The target was an ArsR family transcriptional regulator, with this sequence: MSLDLPDTHRTAPEATPVPPERMVAQAQAAAGFLKALSHEGRLMILCHLSNGERSVTELETLLSTRQAAVSQQLARLRQDGLVSARREGKTIWYSIADPKVSRAVAMLYDMFCRP

The starting design was a 76-residue minibinder: NEDEEAYALAVDYYALSNNQPPTEEGIKFIERAIKELEEKGKKVGFKDEKLKKDFEETLKEIKKILEEKKEKLKKQ

Every structure and every effect on binding described here came from computation, not experiment.

## Mutant 1: Tyr14Trp

The first swap enlarged Tyr14, which sat in the binder's first helix and rested against the target's Ile92. Predicted affinity was severely compromised. The mutant had no reliable placement on the target, so perhaps the double ring was too bulky for this spot.

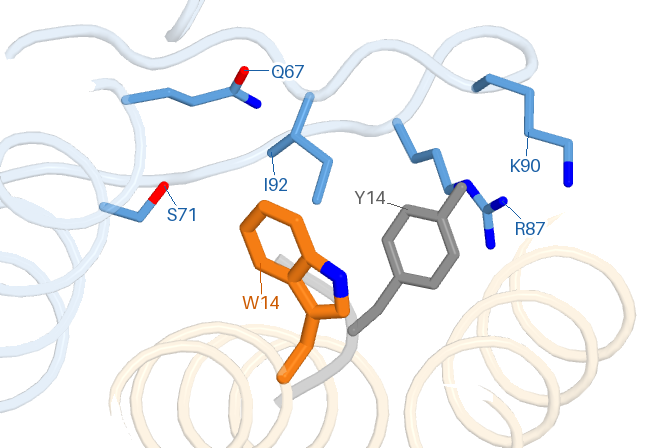
Tyr14Trp is shown with the old side chain in gray, the new one in orange, and target residues, including Arg87 and Ile92, in blue. In every panel, a dashed line is a polar contact in that particular model; the discussion ignores those that don't recur across predictions.

## Mutant 2: Ala8Tyr

In the same helix, tyrosine replaced Ala8, whose methyl group touched the target's Arg78. In the prediction, this looked like a worse binder than the parent sequence. No trustworthy complex emerged, possibly because a rigid ring was hard to fit beside that arginine.

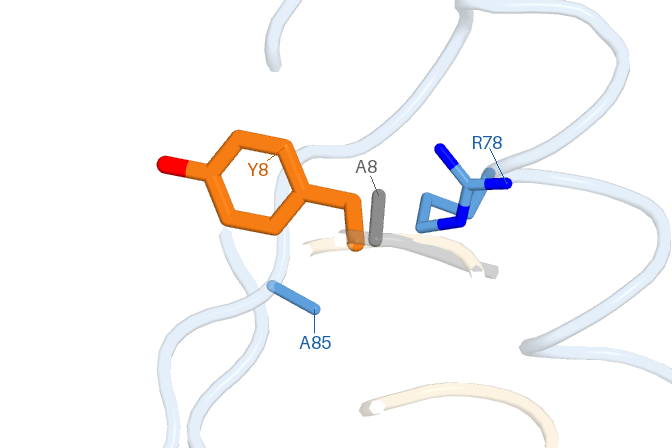
Ala8Tyr is shown with target Arg78 and Ala85.

## Mutant 3: Ala8Glu

The same alanine, lying against target Arg78, next became glutamate. The computed effect on binding was strongly positive, and Ala8Glu entered the parent sequence.

Glu8 lay against target Arg78 and Ser84 and hydrogen-bonded to the backbone of Ala85. Its neighbors gained too: Tyr7 bonded to the backbone of target Arg87, Val11 reached target Ala85, and Asp12 bonded to target Tyr94. An acid suits an arginine-rich surface, but the benefit probably lay in how the whole helix settled against the target's strands.

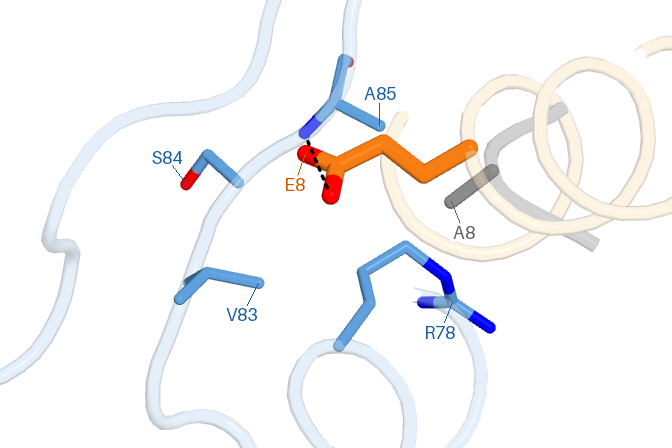
Ala8Glu is shown with target Arg78, Ser84 and Ala85.

## Mutant 4: Glu57Pro/Glu61Asp

Two glutamates in the binder's third helix, each only grazing target Arg87, changed together to Pro57 and Asp61. Predicted affinity rose above that of the parent sequence, and both swaps were carried forward.

Pro57 stayed on the fringe, while Asp61 pressed against the arginine and formed a salt bridge. The shorter acid may have positioned its charge better, but neither swap was made alone, so the credit could not be divided.

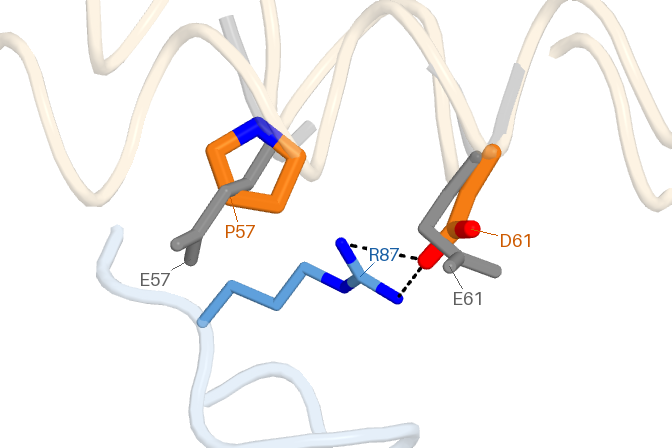
Glu57Pro/Glu61Asp is shown with target Arg87.

## Mutant 5: Glu8Val/Asp61Lys

This pair put valine at Glu8, which touched target Arg78, Ser84 and Ala85, and lysine at Asp61, the salt-bridge partner of target Arg87. Modelled affinity was badly compromised, and the binder could not be placed with confidence. Valine's side chain cannot hydrogen-bond, and lysine might have repelled the arginine. Either or both could have been responsible.

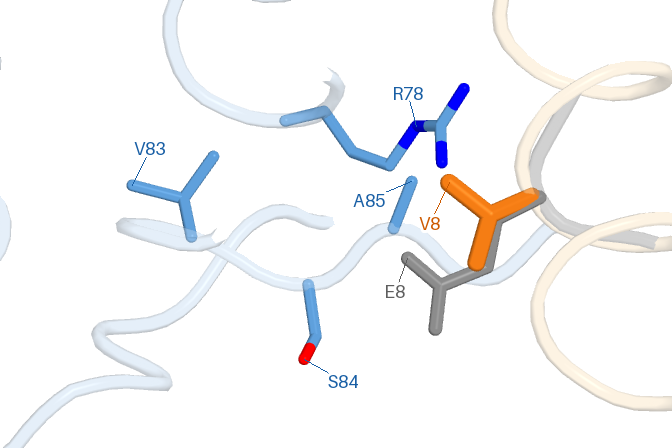
Glu8Val is shown with target Arg78, Ser84 and Ala85, with the mutant laid onto the earlier design's pose.

## Mutant 6: Glu8Gly

Here Glu8 gave up the entire side chain that had reached toward target Arg78, Ser84 and Ala85. The modelled mutant looked like neither a better nor a worse binder than the parent sequence, which kept glutamate.

Gly8 made a backbone hydrogen bond with target Arg78. The binder's Asp12 traded its bond to target Tyr94 for one to Gln79, and its Val11 lost touch with target Arg87. The new bonds may have offset the losses, so glutamate was evidently not the only way to seat this helix.

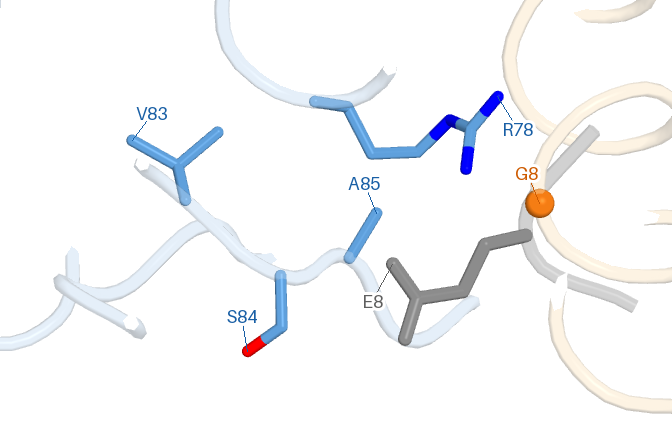
Glu8Gly is shown with target Arg78, Ser84 and Ala85.

## Mutant 7: Tyr7Gln

Next door, glutamine replaced Tyr7, which leaned on target Arg86 and hydrogen-bonded to the backbone of Arg87. The predicted effect on binding was strongly negative.

Gln7 found no lasting partner. Although Glu8 gained a salt bridge to target Arg78, both Glu8 and Val11 let go of target Ala85, and Asp12 lost its bond to target Tyr94. The tyrosine had probably braced this whole stretch against the strand.

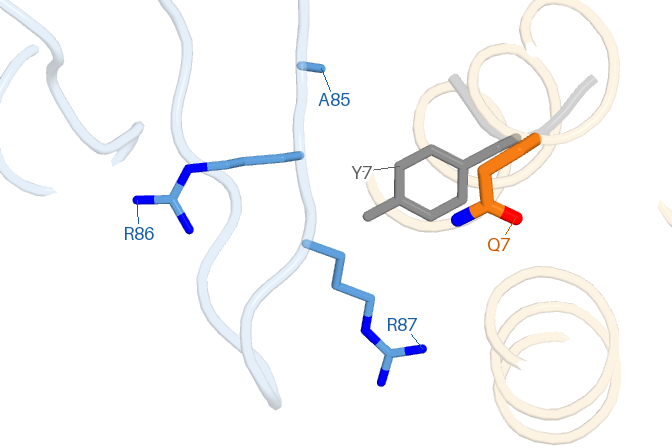
Tyr7Gln is shown with target Ala85, Arg86 and Arg87.

## Mutant 8: Pro57Trp

Back in the third helix, tryptophan replaced Pro57, which only brushed target Arg87. Expected affinity sank below that of the parent sequence.

Trp57 hardly reached the arginine either, while the binder's Thr58 stopped packing against it and Asp12 lost its bond to target Tyr94. The cost seemed indirect, perhaps from a shift in how the binder sat.

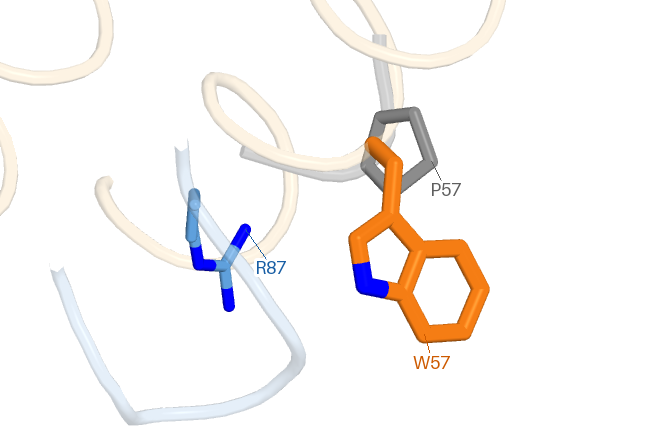
Pro57Trp is shown with target Arg87.

## Mutant 9: Glu8Asn

Glu8, with its contacts to target Arg78, Ser84 and Ala85, now became the shorter, neutral asparagine. Computed affinity was heavily compromised.

Asn8 kept only the packing against target Arg78. Tyr7 lost its bond to the target backbone, and Val11 came away from target Ala85 and Arg87. Since glycine had been tolerated, lost charge alone was no explanation. More likely, asparagine unsettled its neighbors without supplying replacement bonds.

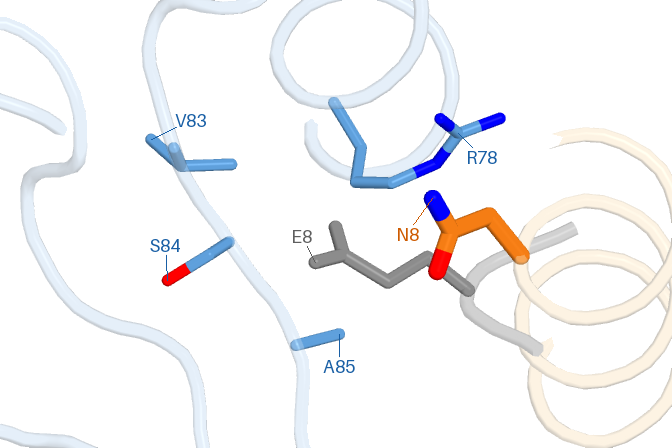
Glu8Asn is shown with target Arg78, Ser84 and Ala85.

## Mutant 10: Ala15Ser

Farther along the first helix, serine replaced Ala15, which made only glancing contact with target Ser71 and Ile92. In the prediction, this looked like a better binder than the parent sequence, and the swap was kept.

Ser15 hydrogen-bonded to target Ser71, although Val11 lost its contact with target Ile92. The hydroxyl probably helped by pairing with a polar neighbor while adding little bulk.

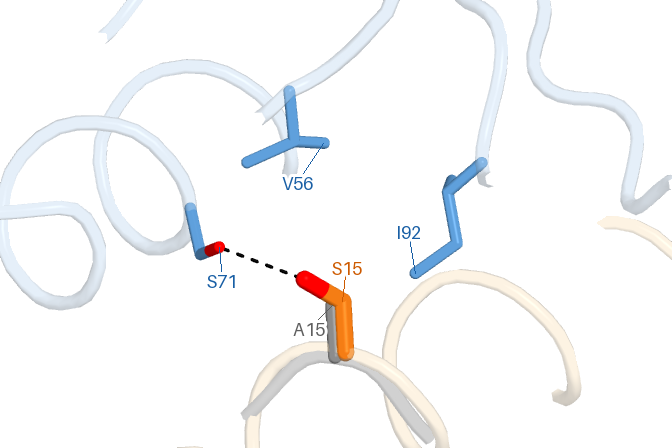
Ala15Ser is shown with target Val56, Ser71 and Ile92.

## Mutant 11: Tyr14Asp

Aspartate then replaced Tyr14, which by now lay against both Arg87 and Ile92 of the target. The modelled effect on binding was sharply negative, and no dependable arrangement was found. An acid near arginine might sound attractive, but it offers little to isoleucine. Together with the tryptophan result, this suggested a site suited to a ring of tyrosine's size.

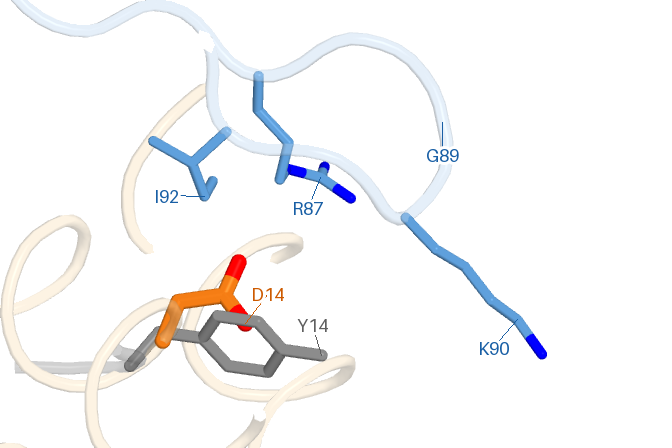
Tyr14Asp is shown with target Arg87, Lys90 and Ile92.

## Mutant 12: Glu5Tyr

Near the start of the first helix, tyrosine replaced Glu5, a salt-bridge partner of target Arg78. Predicted affinity sank far below that of the parent sequence.

Tyr5 rested on target Arg78 and Gln79, but the salt bridge was gone, as was the bond from Glu8 to the backbone of target Ala85. Packing apparently could not stand in for charge pairing here.

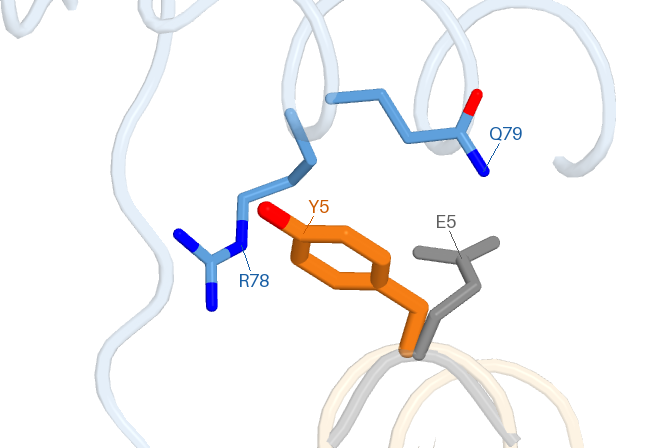
Glu5Tyr is shown with target Arg78 and Gln79, with the old binder laid onto the new pose.

## Mutant 13: Thr58Trp

In the third helix, tryptophan replaced Thr58, which both touched and hydrogen-bonded to target Arg87. Expected affinity was greatly compromised. The binder's position became uncertain, plausibly because the swap removed a hydroxyl and crowded the arginine.

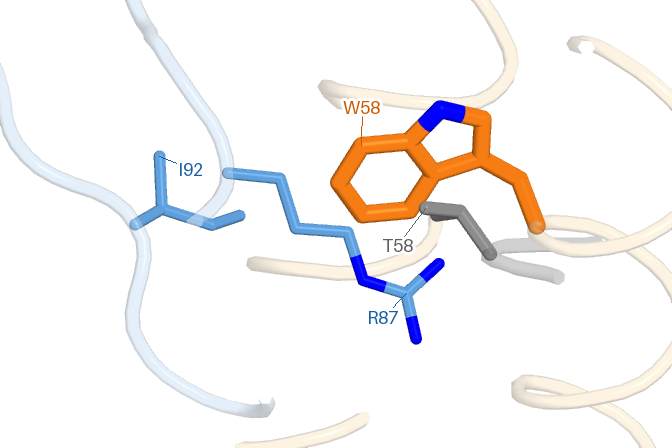
Thr58Trp is shown with target Arg87 and Ile92.

## Mutant 14: Asp61Tyr

One turn along, tyrosine replaced Asp61, which lay against target Arg87 in a salt bridge. The computed mutant looked like a far worse binder than the parent sequence. There was no reliable complex to inspect, but the result fitted the idea that this arginine favored a compact, negative partner.

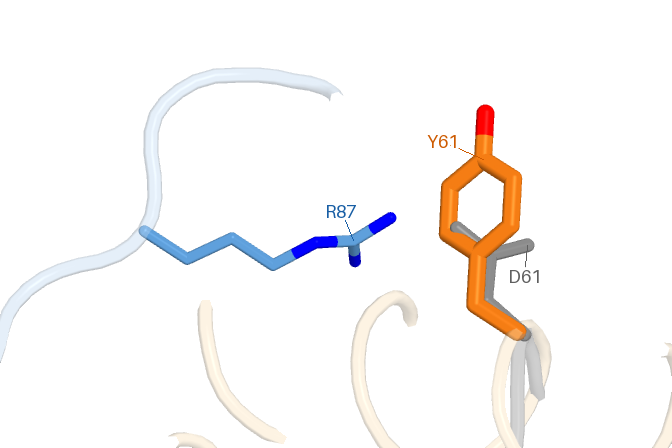
Asp61Tyr is shown with target Arg87, with the mutant laid onto the earlier design's pose.

## Mutant 15: Glu8Arg

This swap reversed the charge of Glu8, which touched target Arg78 and Ser84 and bonded to the backbone of Ala85. The predicted effect on binding was strongly negative.

Arg8 still touched target Arg78 and even kept the backbone bond, so that bond alone was not enough. Tyr7 came away from target Arg86, and Val11 from target Ala85 and Arg86. A long, positive side chain among the target's arginines probably pushed its neighbors off the strand.

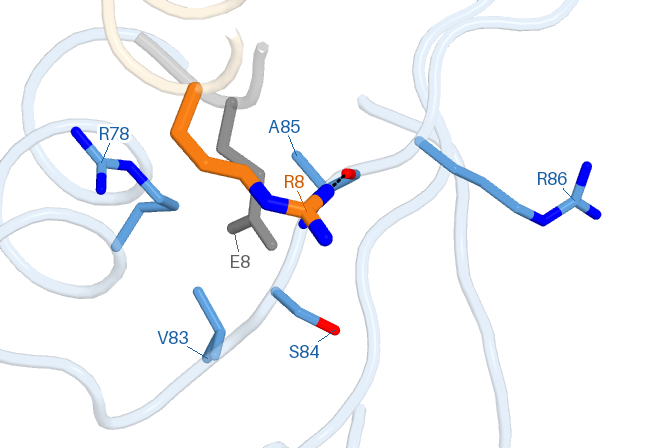
Glu8Arg is shown with target Arg78, Ala85 and Arg86.

## Mutant 16: Leu16Ile

Leu16, in the first helix, rested on target Ser71 and Gln72 and was exchanged for its isomer, isoleucine. Modelled affinity stayed about level with that of the parent sequence, which kept leucine. Ile16 touched the same two residues, suggesting that branching mattered little here.

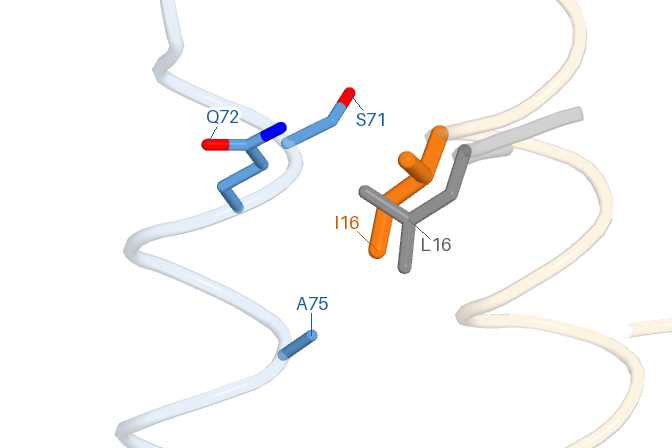
Leu16Ile is shown with target Ser71, Gln72 and Ala75.

## Mutant 17: Val11Met

In mid-helix, methionine replaced Val11, which nestled against target Ala85, Arg86 and Arg87. Predicted affinity was severely compromised.

Met11 kept those contacts and added target Ile92, but the hydrogen bonds from Glu8 to target Ala85 and from Ser15 to target Ser71 disappeared. The longer side chain may have acted as a wedge, gaining contact at the expense of bonds on either side.

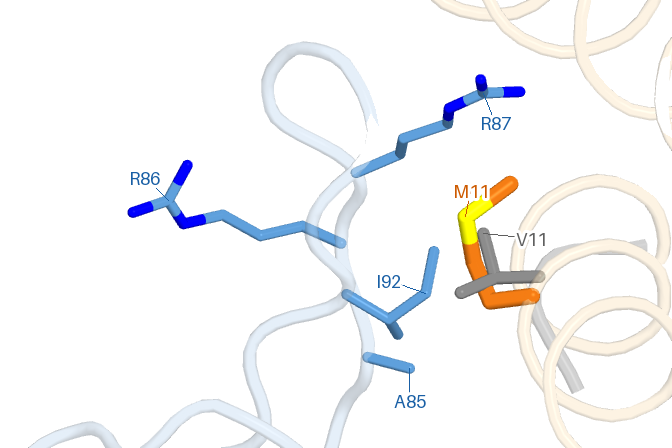
Val11Met is shown with target Ala85, Arg86, Arg87 and Ile92.

## Mutant 18: Asn19Val

Valine replaced Asn19, a first-helix residue that touched target Gln67 and Ala68 and hydrogen-bonded to Ser71. In the prediction, this looked like neither a better nor a worse binder than the parent sequence, so asparagine stayed.

Val19 kept the packing without the bond, while Tyr14 gained a hydrogen bond to target Arg87. Either the lost bond mattered little or the new one made up for it.

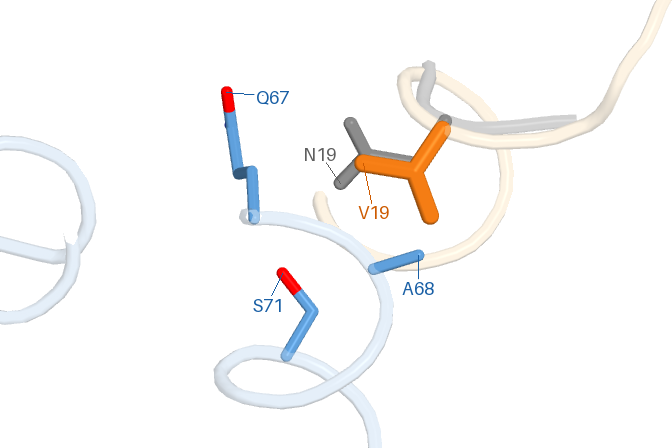
Asn19Val is shown with target Gln67, Ala68 and Ser71.

## What the predictions favored

The best design carried Ala8Glu/Ala15Ser/Glu57Pro/Glu61Asp and was predicted, in a confidently modelled complex, to bind far better than the start: NEDEEAYELAVDYYSLSNNQPPTEEGIKFIERAIKELEEKGKKVGFKDEKLKKDFEPTLKDIKKILEEKKEKLKKQ

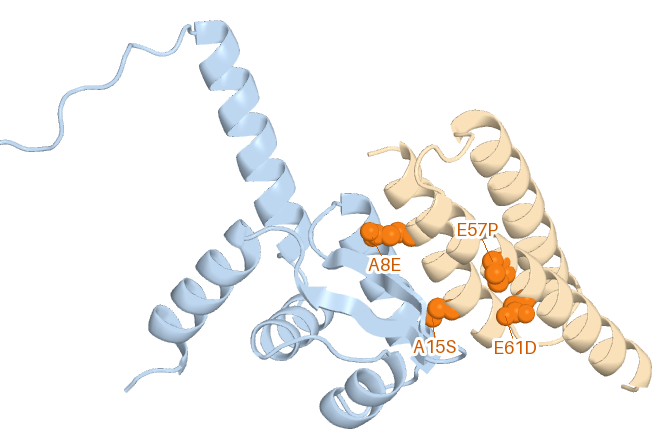
The whole final complex is shown with the target in pale blue, the binder in pale orange, and side chains that differ from the start as orange spheres.

So what did this target want? The predictions favored acidic and polar partners for two of its arginines. Target Arg78 was met by the binder's Glu5, Glu8 and Asp12, although Asp12 was never varied and glycine served about as well at position 8. Target Arg87 was met by Thr58 and Asp61, with Pro57 nearby in a less certain role.

Along the target's strands, they favored a close fit, with tyrosines at binder positions 7 and 14 and a compact valine at 11. Facing target Ser71, a small hydroxyl at position 15 helped, while positions 16 and 19 each accepted a branched, nonpolar replacement that preserved packing.

They disfavored aromatic rings at binder positions 5, 8, 57, 58 and 61, asparagine or arginine at 8, a longer side chain at 11, and every replacement tried for Tyr7 or Tyr14. Above all, they favored side chains that made their own contacts while leaving the first helix seated against the target.